Biochemist: What surface does the minibinder cover on this MerR family transcriptional regulator from Bacillota?

The target sequence is MQYTIKEVAEKVELTPHTLRYYENEGLLPYILRDTNGNRVFSDTNVEWLRFVKCLRDTSMPISEMRHFVNLSMQGDDTVPERMEILYQHRENLEKKLKEMSIYLNNINNKIEHYESCNIDVSKGKYKD

The starting binder is MIEEVIDNLVKQFSRYLPDASEELIRRYVREFLEAKLASGELRFDENGNLLVSESAEKQVFSWFIQVHKQIRAEQ

Modelled complex:
Amino acid sequence: MQYTIKEVAEKVELTPHTLRYYENEGLLPYILRDTNGNRVFSDTNVEWLRFVKCLRDTSMPISEMRHFVNLSMQGDDTVPERMEILYQHRENLEKKLKEMSIYLNNINNKIEHYESCNIDVSKGKYKD
Amino acid sequence: MIEEVIDNLVKQFSRYLPDASEELIRRYVREFLEAKLASGELRFDENGNLLVSESAEKQVFSWFIQVHKQIRAEQ
């Protein structure tokens, strides 16, 4: 299947602006253009984009992603280096998941506190 | 027209091959596109839309990696 930028943006729940940004930053290599200059996305491009989105949504820096893409364009000889990048990212993500769980618990405790104090929330903010 | 497609690909390849001359990149990109058009793996419809054959669609990424390697090997 071949897709326009608008179709791809809808499929991955991003904006065309964000897709252009990712391409301009070097994260979406070798998107074909037709003779009118319109981008032509393949299923392979969409699969790659889903991966890029995953890395961005988990806060991998643009420069590190660009490095990963550059390694990918060199072929299979760079697989070990790419794996090391992903191992480090996984470790960082696991750490962040633990931290977010703690923060969520703190928020829940605060909510329970306000509920027990019979606080009037109709004013649109919490009392200090 | 193929020249617009070539121009865009040259720009993209230049990003990943900063040490390669534009002339070298353009030569390989043109040869690549002409070969894929001759084989029917790529074609243009009457409106100028670029079409990839369904049988070749999953190979597009590997095509560009191979072209990338060829350019690197020449310099």

Structural biologist: It covers the target's N-terminus, a loop running through Pro29, Tyr30, Leu32 and Thr35, and helical surface around Asp43, Trp48 and Met73. Every structure and outcome here is computed by a model, not measured in a laboratory.

Biochemist: Each step alters the template, the best binder so far. What does Lys58Arg do in helix 3?

Structural biologist: Predicted binding is unchanged. Lysine grazes the target's Thr44, while arginine forms a salt bridge with its Glu47 that brings no evident benefit.

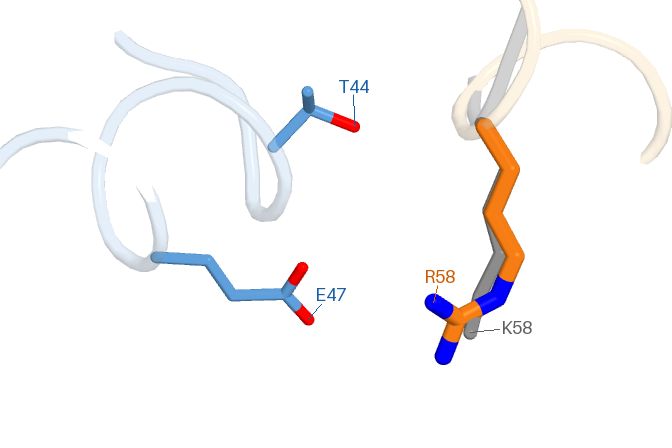
Lys58Arg near target Thr44 and Glu47, with the old side chain gray, the new one orange and target residues blue. Here and below, any dashes link polar atoms that lie close in one sampled model; the text follows the consensus of the predictions, so the two can differ.

Biochemist: And Glu57Asp, next door?

Structural biologist: It makes no appreciable difference to predicted binding. The shorter side chain loses hydrogen bonds to the backbone of target Met1 and Asp43, a backbone bond to target Thr44 appears, and the negative charge remains near Asp43.

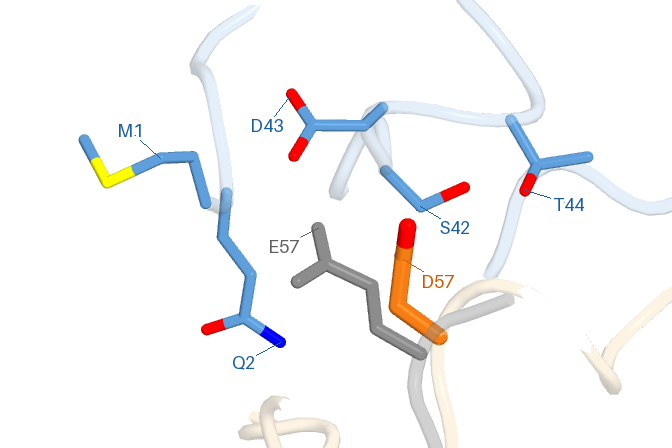
Glu57Asp with target Met1, Asp43 and Thr44.

Biochemist: What about Val60Ile, also in helix 3?

Structural biologist: Predicted binding is improved, and this becomes the template. Valine makes no consistent target contact, whereas isoleucine just reaches the target's Leu32. Its extra carbon may fill out a hydrophobic patch, though so light a touch is a thin explanation.

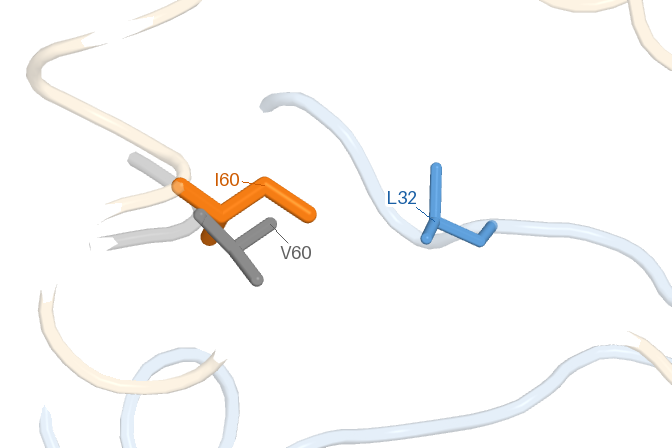
Val60Ile with target Leu32.

Biochemist: How does Tyr16Arg fare in helix 1?

Structural biologist: The predicted effect is neutral. Tyrosine lies against target Pro29, Tyr30, Val69, Asn70 and Met73. Arginine keeps the Tyr30 contact and hydrogen-bonds to Asn70 and the backbone of target Gly26 and Leu28, apparently an even trade of packing for polar contacts.

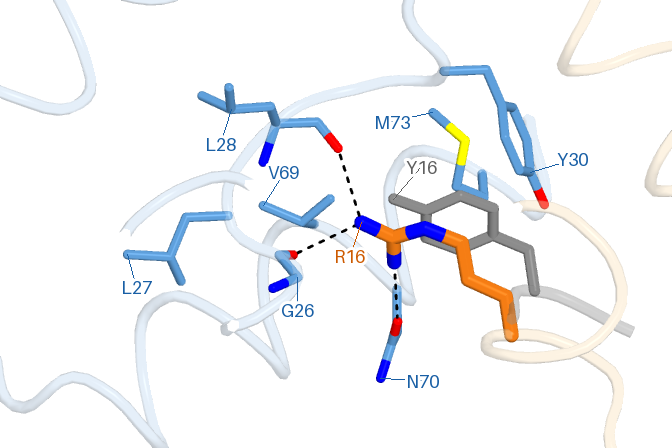
Tyr16Arg with target Gly26, Leu28, Tyr30 and Asn70.

Biochemist: Suppose Glu4His, Gly48Asp, Phe64Tyr and Ile65Met come together.

Structural biologist: Predicted binding stays about level. His4 settles against the target's Thr35, while Asp48 loses glycine's backbone bonds to it. Tyr64 keeps target Tyr30 but loses Leu32, and Met65 still meets target Met73. Gains and losses may cancel.

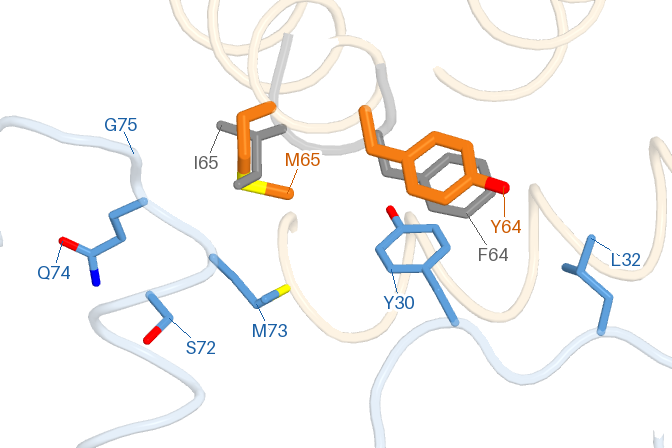
Ile65Met and Phe64Tyr with target Tyr30, Leu32 and Met73.

Biochemist: What happens with Phe64Lys?

Structural biologist: There is a large predicted loss, and the binder cannot be placed reliably. The helix 3 phenylalanine rests on target Tyr30 and Leu32, so a charged amine is probably ill suited to that hydrophobic surface.

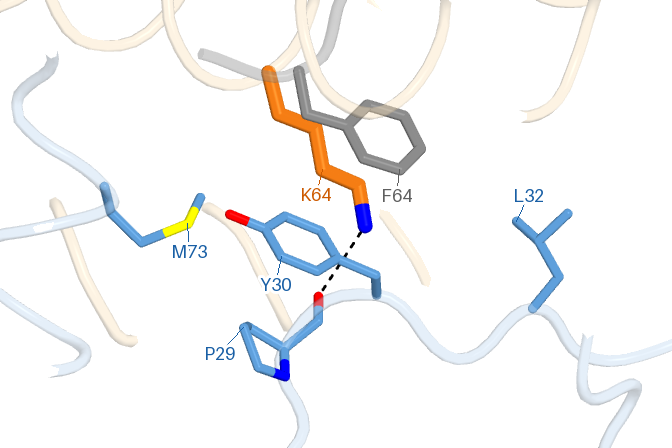
Phe64Lys with target Tyr30 and Leu32.

Biochemist: And Leu9Ala, Phe13Asn, Val52Gln and Lys58Glu combined?

Structural biologist: This is a far poorer predicted binder, with no dependable placement. In the template, Phe13 leans on target Tyr30 and the other residues touch the target only lightly. Removing hydrophobic side chains could disturb the fold or the interface, but no single substitution can be blamed.

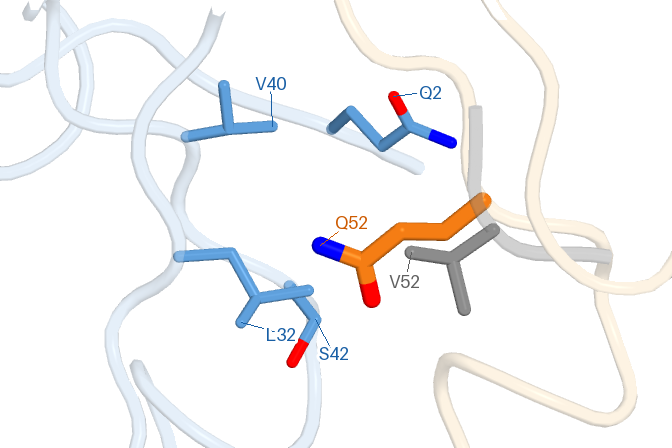
Val52Gln with target Gln2, Leu32, Val40 and Ser42.

Biochemist: What comes of Met1Val, Arg15Lys, Gly48Arg and Glu57Pro?

Structural biologist: Together they are predicted to impair binding. Val1 still touches target Thr35, and Lys15 bonds to the backbone of target Glu23 instead of Asn24. Arg48 loses some backbone bonding to Thr35, and proline cannot supply glutamate's bonds to target Met1 and Asp43. Their separate effects are unresolved.

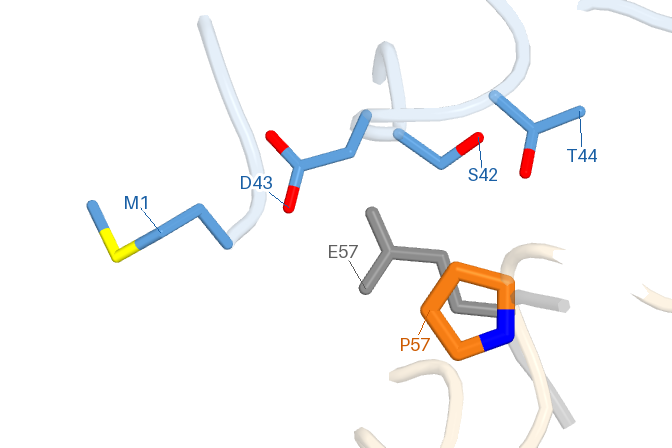
Glu57Pro with target Met1, Ser42, Asp43 and Thr44.

Biochemist: How about Leu50Glu in strand 2?

Structural biologist: Predicted binding is reduced. Leucine nestles against target Leu32 while its backbone bonds to target Gln2. Glutamate keeps only a faint contact with Gln2, suggesting that hydrophobic packing holds this strand in position.

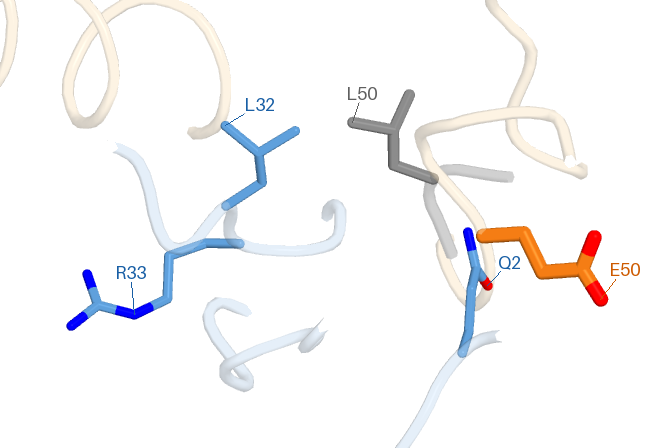
Leu50Glu with target Gln2 and Leu32.

Biochemist: And Arg72His, near the end of helix 3?

Structural biologist: That gives a predicted loss. Arginine lies along the target's Gln74, whereas histidine, probably too short, makes no lasting target contact.

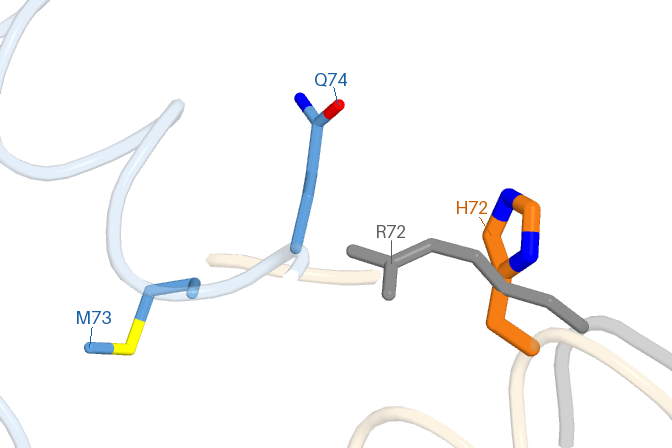
Arg72His with target Met73 and Gln74.

Biochemist: What does Glu57Gln do?

Structural biologist: It brings a large predicted gain and becomes the template. Glutamine preserves the hydrogen bonds to the backbone of target Met1 and Asp43 and fits against Met1, Gln2 and Ser42. It probably helps by removing repulsion from Asp43 while keeping glutamate's reach; aspartate retains that charge.

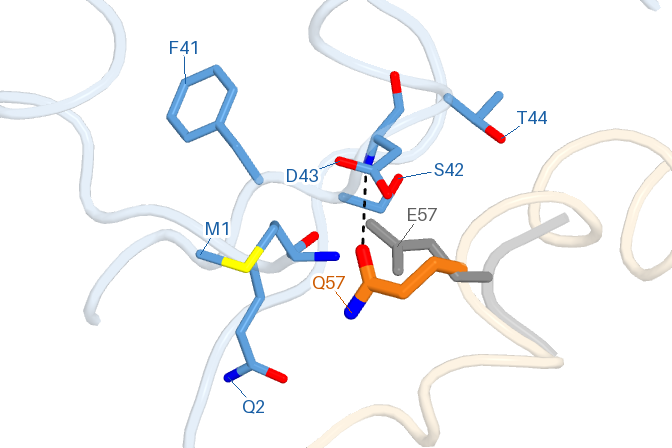
Glu57Gln with target Met1, Gln2, Ser42 and Asp43.

Biochemist: How does His68Asn fare in helix 3?

Structural biologist: It makes a poorer predicted binder. Histidine rests against target Tyr30 and hydrogen-bonds to it and to the backbone of target Met73. In this template, the smaller asparagine only brushes them.

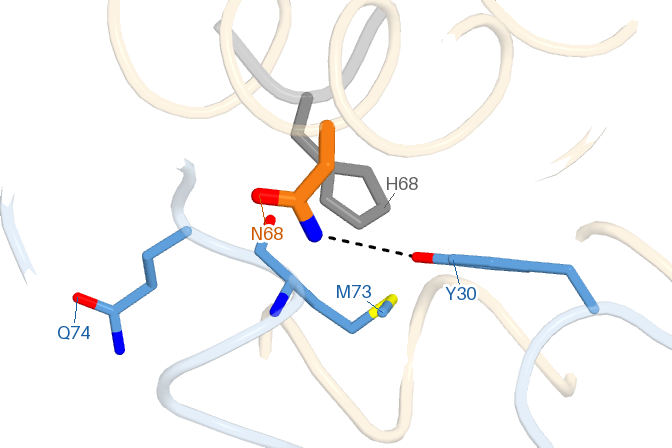
His68Asn with target Tyr30 and Met73.

Biochemist: And Phe61Val, in the same helix?

Structural biologist: Predicted binding is sharply reduced. The ring spans target Pro29, Tyr30, Thr44, Trp48 and Met73, while valine reaches only Tyr30, presumably leaving the pocket underfilled. The binder's Gln12 and Tyr16 also lose contact with Tyr30.

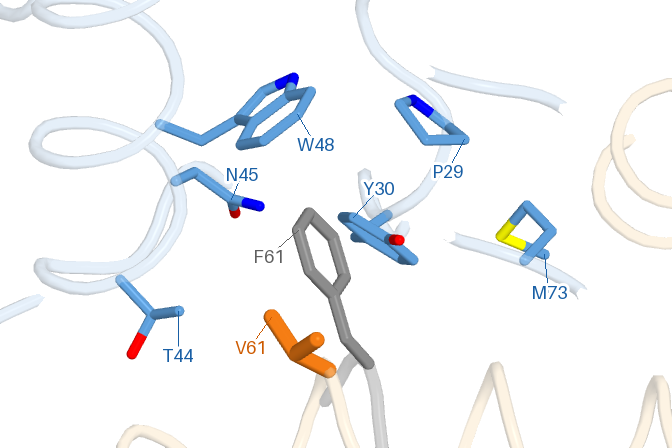
Phe61Val with target Pro29, Tyr30, Thr44, Trp48 and Met73.

Biochemist: What about Glu4Pro, Tyr16Arg, Ile65Val and His68Asn together?

Structural biologist: The combination is predicted to improve binding, and the whole set enters the template. Pro4 sits against target Thr35, Arg16 bonds to target Gly26, Leu28 and Asn70, and Val65 retains target Met73. Asn68 now makes histidine's bonds to target Tyr30 and Met73. Singly, on earlier templates, Tyr16Arg is neutral and His68Asn unfavorable, so context seems to matter and no one substitution earns the credit.

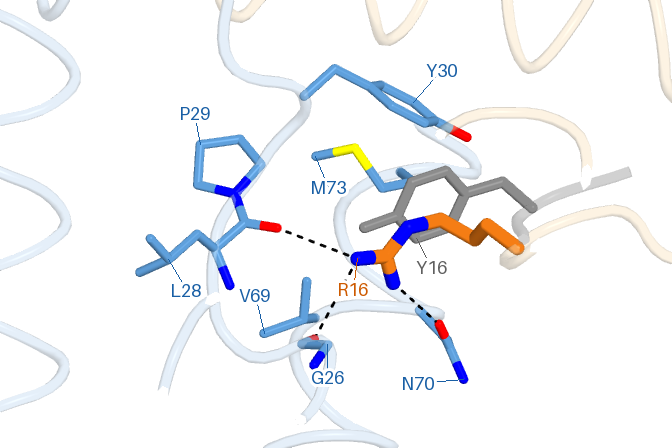
Tyr16Arg with target Gly26, Leu28, Tyr30, Asn70 and Met73.

Biochemist: What follows from Phe44His in strand 1?

Structural biologist: A large predicted loss follows. Both residues merely skim target Thr35, so their own contacts don't explain it. The binder's Arg16 and Gln57 lose contacts, hinting that phenylalanine may support the binder's shape.

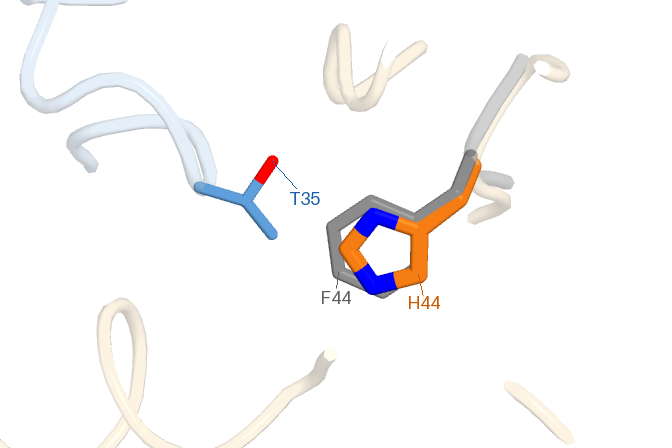
Phe44His with target Thr35.

Biochemist: And Phe61Tyr?

Structural biologist: It is predicted to impair binding. Tyrosine keeps target Pro29 and Trp48 and bonds to the backbone of target Ser72, but loses Met73. The hydroxyl may shift the ring from its preferred seat.

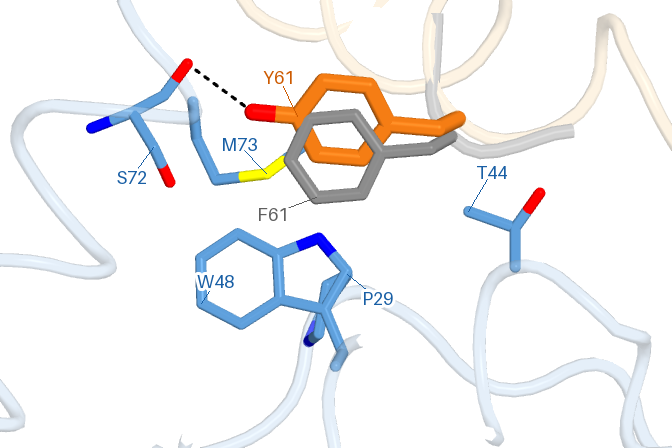
Phe61Tyr with target Pro29, Trp48, Ser72 and Met73.

Biochemist: How do Pro4Asn, Arg16Met, Gln57Met and Arg72Thr fare together?

Structural biologist: Predicted binding is greatly reduced. Asn4 gains a bond to the backbone of target Thr35, but the methionines forfeit the side-chain hydrogen bonds of Arg16 and Gln57, and Thr72 loses target Gln74. Any of these changes could contribute.

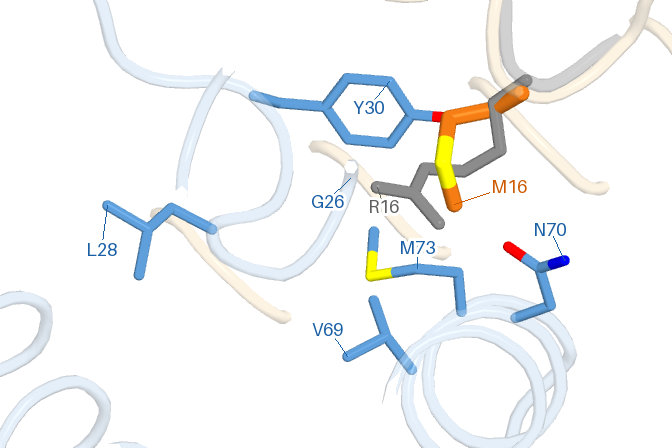
Arg16Met with target Gly26, Leu28, Tyr30, Asn70 and Met73.

Biochemist: What about Leu51Tyr in strand 2?

Structural biologist: Predicted binding is essentially unchanged. Either side chain only grazes target Gln2, so the ring seems to find little to engage.

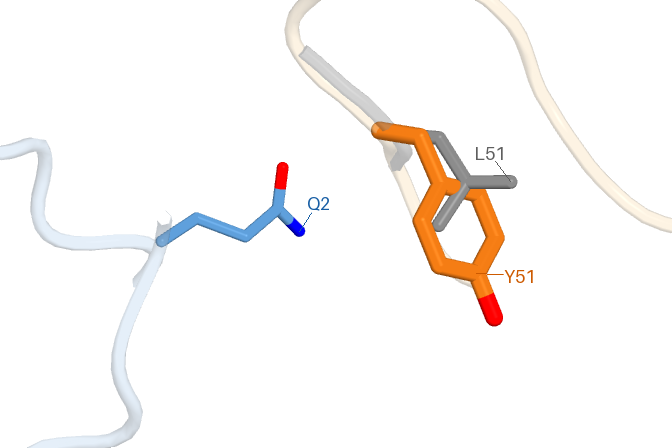
Leu51Tyr with target Gln2.

Biochemist: And Met1Arg, Phe44Leu, Leu50Lys and Arg72Lys?

Structural biologist: They give a large predicted loss, and the binding position becomes uncertain. The template's Met1 and Phe44 lightly touch target Thr35, Leu50 covers target Leu32 and Asp34, and Arg72 meets target Gln74. Another charge at position 50 is a plausible cause, but this step doesn't isolate it.

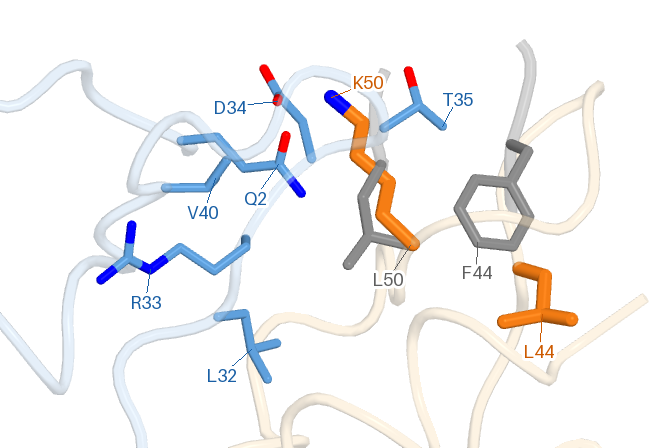
Leu50Lys and Phe44Leu with target Leu32, Asp34 and Thr35.

Biochemist: Which design comes out best overall?

Structural biologist: The one carrying Glu4Pro, Tyr16Arg, Glu57Gln, Val60Ile, Ile65Val and His68Asn. It is a far better predicted binder than the start, with a confidently modelled interface.

Its sequence is MIEPVIDNLVKQFSRRLPDASEELIRRYVREFLEAKLASGELRFDENGNLLVSESAQKQIFSWFVQVNKQIRAEQ

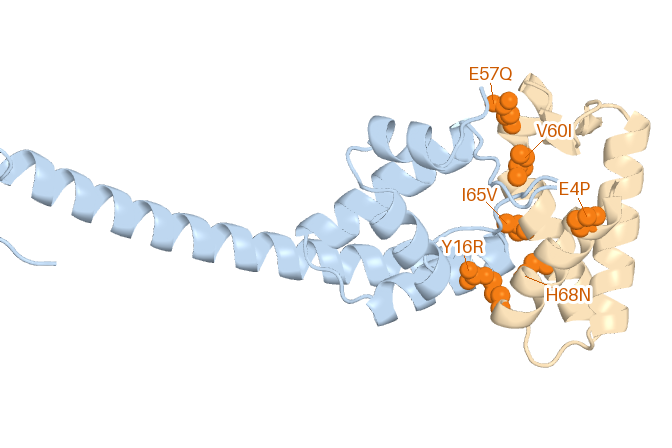
The final complex, with the target pale blue, the binder pale orange and side chains that differ from the start as orange spheres.

Biochemist: So what does this target want from a binder?

Structural biologist: The predictions favor a hydrophobic center: binder Phe61 against target Pro29, Trp48 and Met73, Phe64 over target Tyr30 and Leu32, and Leu50 and Ile60 near Leu32. They also favor keeping the binder's Phe44, despite its scant target contact.

Around that center, they favor neutral glutamine at binder position 57, bonding to the target's N-terminal backbone, and a long arginine at 72 reaching target Gln74. The binder's Arg16 and Asn68 supply hydrogen bonds, but are favored only as part of their combination.

They argue against an acid at binder position 57, glutamate at 50, lysine at 64, histidine at 44 or 72, and either shrinking Phe61 to valine or adding a hydroxyl to its ring.